The target is a PaaI family thioesterase from a Rhodocyclaceae bacterium.

Target sequence: MHLIRASMPVIEHGRTEIHVPHWDGVEQQHGFVHGGVVGMIADSAAGYAAMTVVPATASVLTVEYKMNLVAPADGEKLIARGSVLRPGRTLIVTRAEVFAVTDTRETLCALMQQTIMVMHGKAEK

Starting nanobody binder, numbered sequentially rather than by an antibody scheme: QVQLVESGGGLVQAGGSLRLSCAASGSIPRIKAIGWYRQAPGKQRELVAAIKVGSRLEYADSVKGRFTISRDNAKNTVYLQMNSLKPGDTAVYYCNLAIFIESGRYDYWGQGTQVTVSS

Computed backbone of the complex, before any changes:
């Protein structure tokens, strides 16, 4: 979303990266990035990774996920790395890892596994 | 803002060939797929061919072995080479660009070019 200034500089078959700079609009009261933003970019990175492996007419919808917040989101930016663990016609299993970045150091702050439903689509009418 | 302009359609006899071109202008954001759909009268629009992320190709079963999709990144142009055309290939052919957005995907469409295959 433009509201959080996110970018997606890596788009590969089964793998994506979303980058979000640390700025006032994404902070929570203690100066860390809000857990809702961490969750959103993890979900989006995994969902987009799944979208890279489905048919051209299909889209995807998150069915369920589990997220572990394992360190504070404390850095100059966040990177969410989404990857497809198991492709499938109906269900895709993905992982997202969120890193807090300072200079060149990356610290894992969240881990997510998702089940994603393939929405077999129509030519857009 | 992206604009798609198709060209290369027309009337051709069965067994003939045509090459469709789709020129894309503007800033092209995060591409999910670019390709071609077609719609015959009274039928739903259907995928013909697409280039997906990682340069992976997808073809409709009905055109495999006869149609070839390609692109020229320097010209921002996507081509559909249509060989061994059949009357059943008669349709309006639309260029499509699907991109990633926050709410999932967004599709840009060209205005379409008519392909008519006579027996």
């Amino acid at each position: 979303m433009h509201l959080i200034r996110a970018s997606m500089p890596v788009i590969e078959h089964g793998r994506t990266e979303i980058h979000v700079p640390h700025w006032d609009g994404v902070e929570q009261q203690h100066g860390f990035v809000h857990g809702g933003v961490v969750g959103m970019i993890a979900d989006s990175a995994a969902g987009y990774a799944a979208m890279t492996v489905v048919p051209a007419t299909a889209s995807v919808l998150t069915v369920e996920y589990k997220m572990n917040l394992v360190a504070p989101a404390d850095g100059e930016k966040l990177i969410a790395r989404g990857s497809v663990l198991r492709p499938g016609r109906t269900l895709i299993v993905t992982r997202a890892e969120v890193f807090a970045v300072t200079d060149t150091r990356e610290t894992l702050c969240a881990l997510m596994q998702q089940t994603i439903m393939v929405m077999h689509g129509k030519a857009e009418k | 803002q992206v604009q798609l302009v198709e060209s290369g359609g027309g009337l051709v006899q069965a067994g003939g060939s045509l090459r469709l071109s789709c020129a894309a202008s503007g800033s092209i954001p995060r591409i999910k797929a670019i390709g071609w759909y077609r719609q015959a009268p009274g039928k739903q629009r259907e995928l013909v061919a697409a280039i997906k992320v990682g340069s992976r190709l997808e073809y409709a079963d009905s055109v495999k072995g006869r149609f070839t999709i390609s692109r020229d990144n320097a010209k921002n142009t996507v081509y559909l080479q249509m060989n061994s055309l059949k009357p059943g290939d008669t349709a309006v052919y639309y260029c499509n660009l699907a991109i990633f957005i926050e709410s999932g995907r967004y599709d840009y469409w060209g205005q379409g070019t008519q392909v008519t295959v006579s027996s």

All structures and binding changes here are predicted, not measured.

## Mutant 1

Problem: The parent, meaning the best design so far, is initially the starting nanobody. Its Arg30 (CDR1) and Phe100 (CDR3) touch target Met8 and Ile11, Phe100 also reaches Tyr48 and Met51, and Asp107 (CDR3) has no lasting contact. Should combining Arg30→Gly, Phe100→Arg and Asp107→Val be avoided?

Solution: Yes, predicted binding drops sharply, and no reliable complex emerges. Putting a charge against a hydrophobic patch is a plausible cause, but no substitution can be blamed individually.

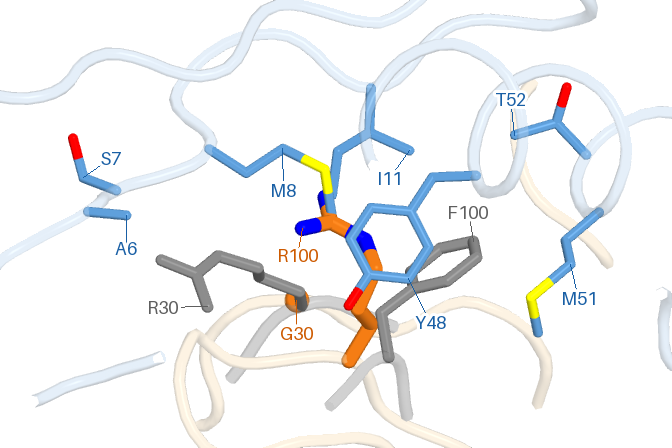
Phe100→Arg and Arg30→Gly, overlaid on the parent's pose near target Met8, Ile11, Tyr48 and Met51, with old side chains gray, new ones orange and target residues blue. Throughout, dashed lines are the polar contacts of just the one model drawn; some don't hold up in repeat predictions, and the text doesn't count them.

## Mutant 2

Problem: Binder Lys52 (CDR2) rests against target Ala56. Does Lys52→Phe bring about stronger binding than the parent's?

Solution: No, predicted binding weakens greatly. The mutant cannot be placed with confidence; a wholly nonpolar side chain may suit this target loop poorly.

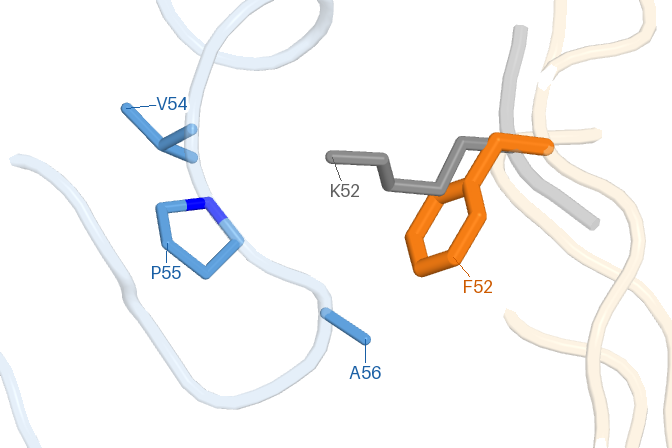
Lys52→Phe beside target Val54, Pro55 and Ala56.

## Mutant 3

Problem: Binder Arg30 lies against target Met8 and Ile11. Would Arg30→Asn be a step backward?

Solution: No, it is a predicted step forward, and this mutant becomes the parent. Asn30 touches the same residues, and a shorter, uncharged side chain may sit more comfortably beside them.

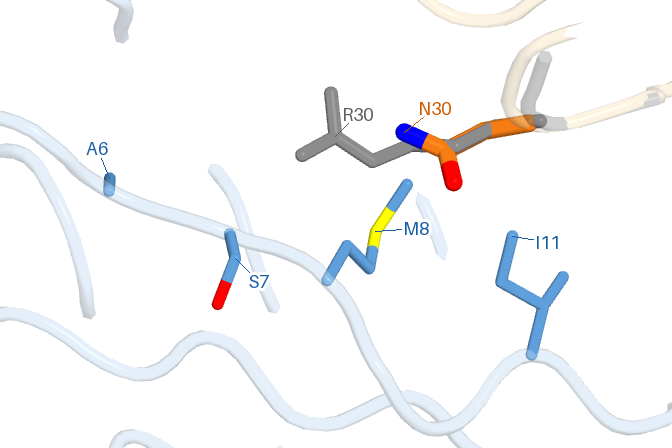
Arg30→Asn near target Met8 and Ile11.

## Mutant 4

Problem: Binder Phe100 covers target Met8, Ile11, Tyr48 and Met51. Sort Phe100→Leu into one of three bins: stronger binder, weaker binder or no change.

Solution: Stronger binder, as modelled, so Leu100 is carried forward. Leucine is also hydrophobic and keeps the same partners; the contacts alone do not explain the gain.

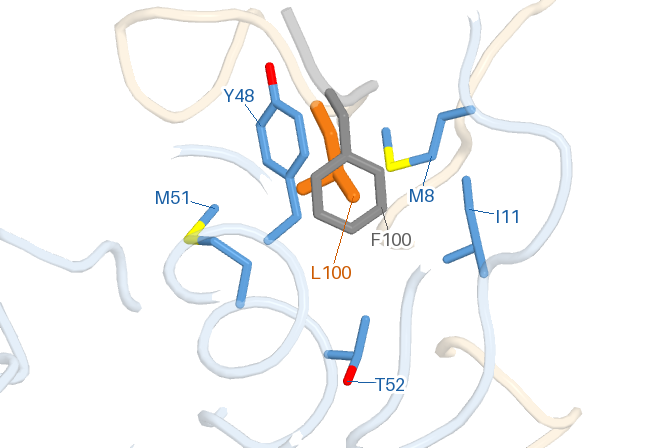
Phe100→Leu among target Met8, Ile11, Tyr48 and Met51.

## Mutant 5

Problem: Binder Lys52 touches target Ala56. In CDR3, Ile101 hydrogen-bonds through its backbone to target Tyr48, while Ser103 has no stable partner. Should a mutant with Lys52→His, Ile101→Thr and Ser103→Asp bind worse than the parent?

Solution: No, it is expected to bind better, and all three substitutions enter the parent. His52 stays against Ala56, Thr101 only grazes Met8 and Tyr48, and Asp103 hydrogen-bonds to the backbone of target Met1 and His2. Binder Arg56 gains backbone partners at target Thr52 and Val54, while binder Asn30, Lys32 and Leu47 lose contacts. The new hydrogen bonds may help, but the credit belongs to the set.

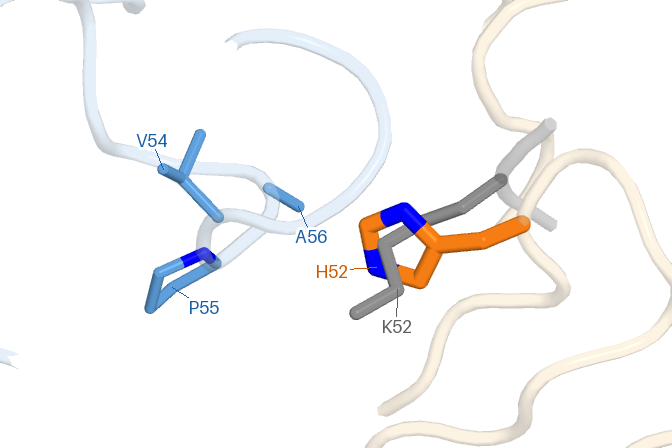
Lys52→His beside target Val54, Pro55 and Ala56.

## Mutant 6

Problem: Binder His52 contacts target Ala56. Should His52→Ile be avoided?

Solution: Yes, computed binding falls steeply. Ile52 still meets Ala56, but contacts shift elsewhere, with binder Arg56 losing its bond to target Val54 and gaining one to His13. Since phenylalanine also fares badly, position 52 probably needs some polarity, which both lysine and histidine supply.

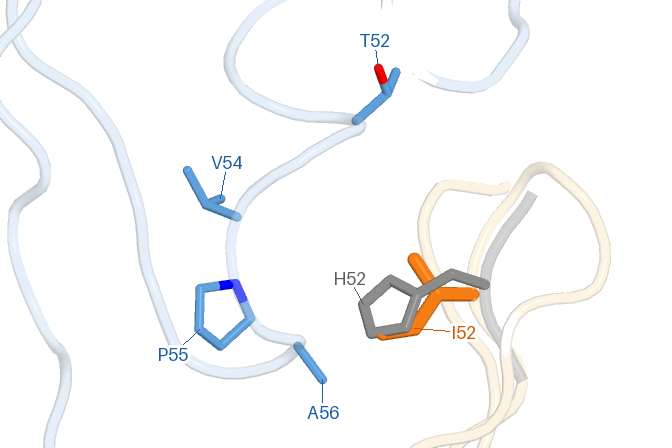
His52→Ile near target Thr52, Val54, Pro55 and Ala56.

## Mutant 7

Problem: Binder Arg105 (CDR3) leans on target Met51 and hydrogen-bonds to the Ala56 backbone. Does Arg105→Lys strengthen binding?

Solution: No, predicted binding roughly matches that of the parent, which stays. Lys105 keeps the Met51 contact without the hydrogen bond, suggesting that this bond is dispensable.

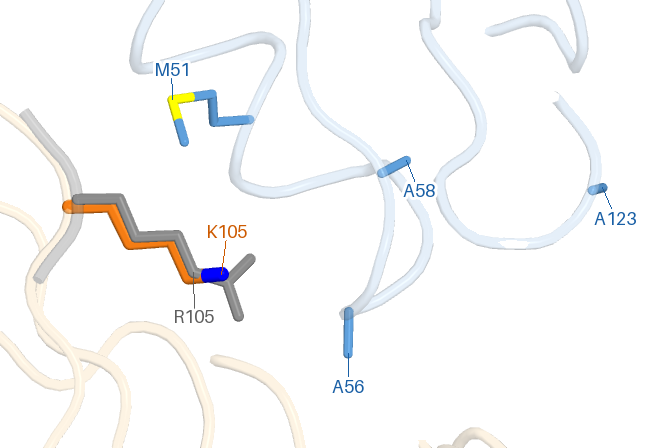
Arg105→Lys near target Met51, Ala56 and Ala58.

## Mutant 8

Problem: Binder Thr101 brushes target Met8 and Tyr48. Would Thr101→Lys be a step backward?

Solution: No, the prediction is more like standing still, and Thr101 remains. Lys101 makes equally faint contact, so this side chain probably matters little. Binder Leu100 loses Met8 and Asp103 its bond to Met1, at no evident cost.

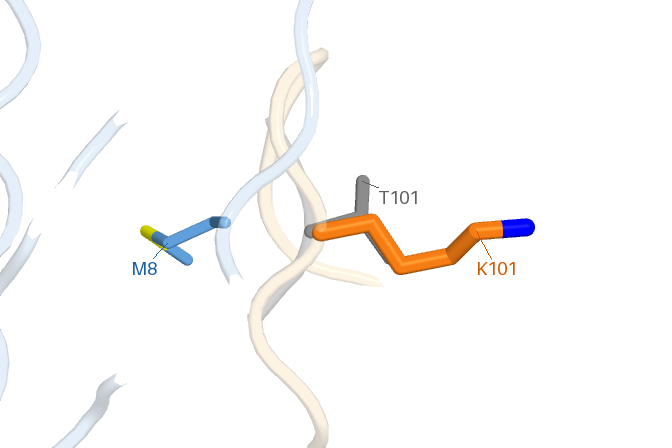
Thr101→Lys beside target Met8.

## Mutant 9

Problem: Binder Leu100 now contacts target Met8, Ile11 and Tyr48. Is the reversion Leu100→Phe a stronger binder, a weaker binder or no change?

Solution: Essentially no predicted change, so Leu100 stays. Phe100 additionally reaches target Met51 and Thr52, but binder Glu102 loses Ala6, Ser7 and its bond to Tyr48, which Thr101 takes up. These shifts may cancel, and leucine's earlier advantage seems to depend on the surrounding residues.

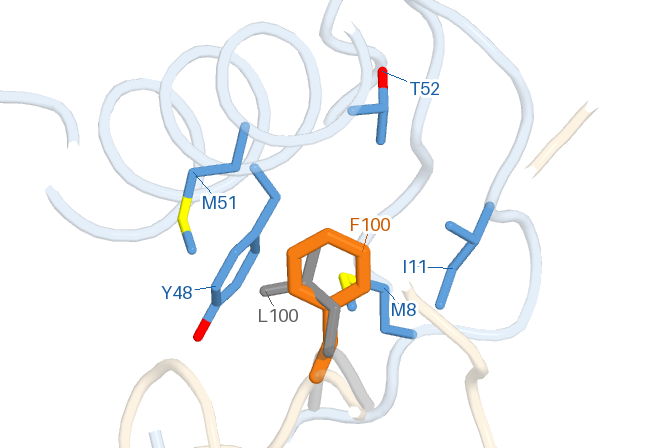
Leu100→Phe among target Met8, Ile11, Tyr48, Met51 and Thr52.

## Mutant 10

Problem: Binder Val53 (CDR2) nestles against target Glu12 and Thr52. Should the Val53→Asn mutant bind worse than the parent?

Solution: Yes, it is expected to bind worse and is set aside. Asn53 only skims target Ile11, Glu12 and His13, and binder Arg56 loses its bond to Thr52. A polar amide probably cannot replace valine's compact nonpolar fit.

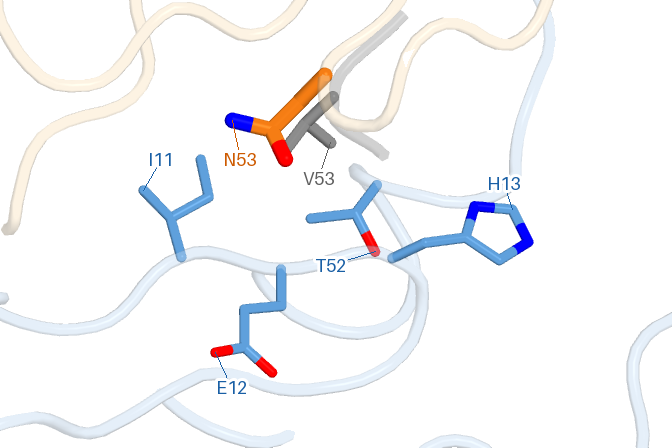
Val53→Asn near target Ile11, Glu12, His13 and Thr52.

## Mutant 11

Problem: Binder Gly104 (CDR3) hydrogen-bonds through its backbone to target Tyr48. Should Gly104→Thr be avoided?

Solution: Yes, modelled binding drops. Thr104 hardly meets Tyr48, and the backbone bonds from binder positions 102 and 104 give way to one from Thr101. Threonine may disturb the loop without adding useful packing.

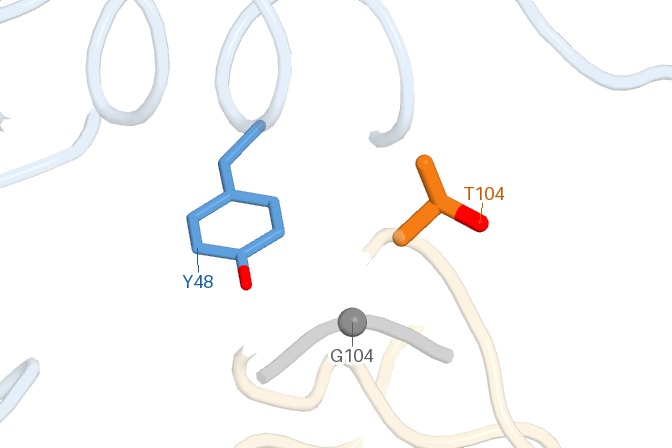
Gly104→Thr beside target Tyr48.

## Mutant 12

Problem: In CDR2, binder Arg56 touches target Val53 and hydrogen-bonds to the backbone of Thr52 and Val54, while binder Glu58 touches Pro55 and bonds to the Ala56 backbone. Binder Asp103 bonds to target Met1 and His2. Do Arg56→Asn, Glu58→Pro and Asp103→Tyr together strengthen binding?

Solution: No, predicted binding is far weaker, with no trustworthy bound structure. Replacing these hydrogen-bonding side chains together may remove too much support, and proline could distort the binder's backbone. Their separate effects are unknown.

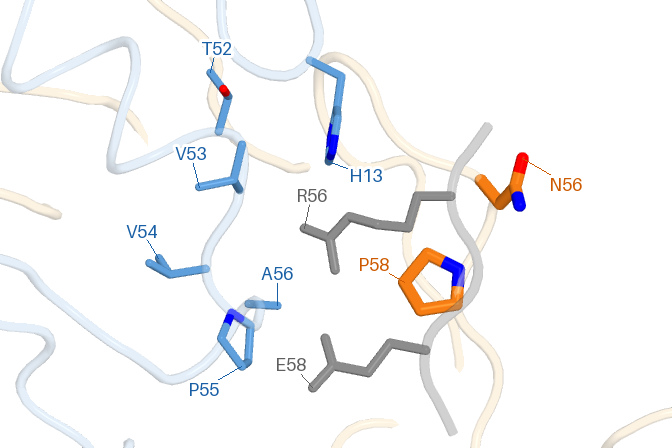
Arg56→Asn and Glu58→Pro near target His13 and the stretch from Thr52 to Ala56.

## Mutant 13

Problem: Binder Val53 sits against target Glu12 and Thr52. Would Val53→Ser be a step backward?

Solution: Yes, computed binding worsens greatly. Ser53 just grazes target Glu12 and His13, and binder Arg56 loses hold of target Val53 and Val54. Together with the asparagine result, this suggests that the site needs nonpolar bulk.

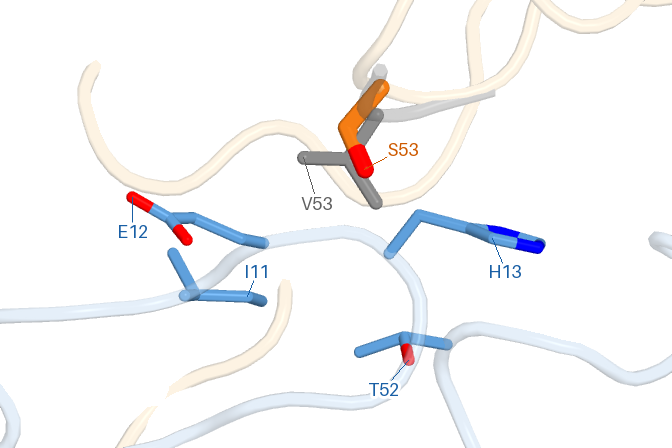
Val53→Ser near target Ile11, Glu12, His13 and Thr52.

## Mutant 14

Problem: Binder Gly104 offers target Tyr48 a backbone hydrogen bond. Sort Gly104→Leu as stronger, weaker or unchanged.

Solution: About unchanged in the prediction, so Gly104 stays. Leu104 gives up that bond but settles against target Tyr48, Met51 and Val60, while binder Glu102 and Asp103 lose some contacts. Hydrophobic packing, which threonine lacks here, may repay those losses.

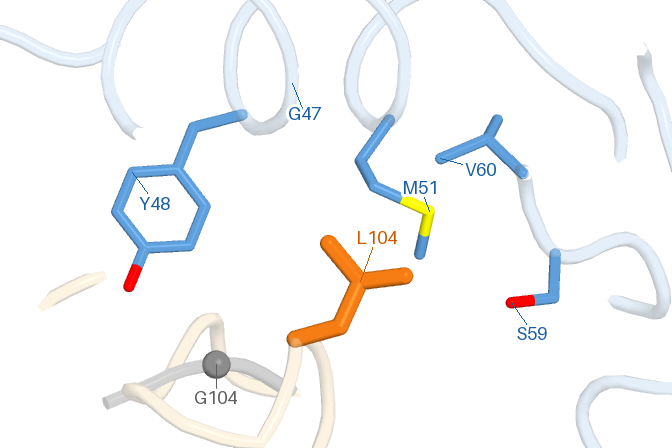
Gly104→Leu among target Tyr48, Met51 and Val60.

## Mutant 15

Problem: Binder Arg56 touches target Val53 and bonds to the backbone of Thr52 and Val54. Should the Arg56→Val mutant bind worse than the parent?

Solution: No, it is expected to bind about the same, and Arg56 is retained. Val56 rests on target His13, binder Lys32 picks up a bond to the Val54 backbone, and binder Leu100 loses Met8 and Tyr48. Arginine's hydrogen bonds thus appear replaceable.

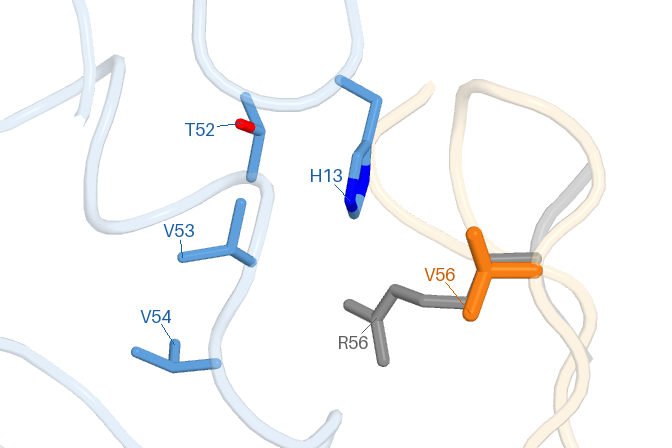
Arg56→Val near target His13, Thr52, Val53 and Val54.

## What the target wants

The best design is mutant 5, carrying Arg30→Asn, Lys52→His, Phe100→Leu, Ile101→Thr and Ser103→Asp. It is predicted to bind far better than the starting nanobody, with a confidently modelled interface.

Final sequence: QVQLVESGGGLVQAGGSLRLSCAASGSIPNIKAIGWYRQAPGKQRELVAAIHVGSRLEYADSVKGRFTISRDNAKNTVYLQMNSLKPGDTAVYYCNLAILTEDGRYDYWGQGTQVTVSS

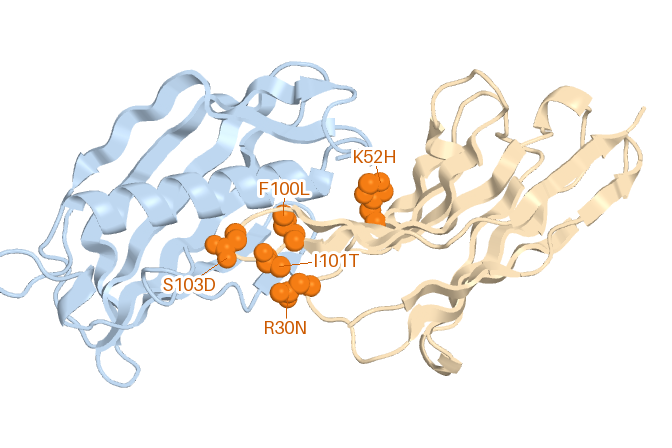
The whole final complex, with the target pale blue, the binder pale orange and side chains that differ from the start as orange spheres.

The predictions favor leucine or phenylalanine at binder position 100, against target Met8, Ile11 and Tyr48, and asparagine over arginine at nearby position 30. In CDR2, they favor nonpolar valine at 53, against target Glu12 and Thr52, and a polar residue such as histidine at 52, beside target Ala56.

Binder Glu58 and Asp103 supply carboxylates that bond to the target's backbone, though neither is tested alone. Position 104 accepts glycine, which bonds to target Tyr48, or leucine, which packs there. Binder positions 56, 101 and 105 tolerate the single substitutions tried.

The predictions argue against phenylalanine or isoleucine at binder position 52, asparagine or serine at 53, and threonine at 104. They also disfavor combining Gly30, Arg100 and Val107, or Asn56, Pro58 and Tyr103.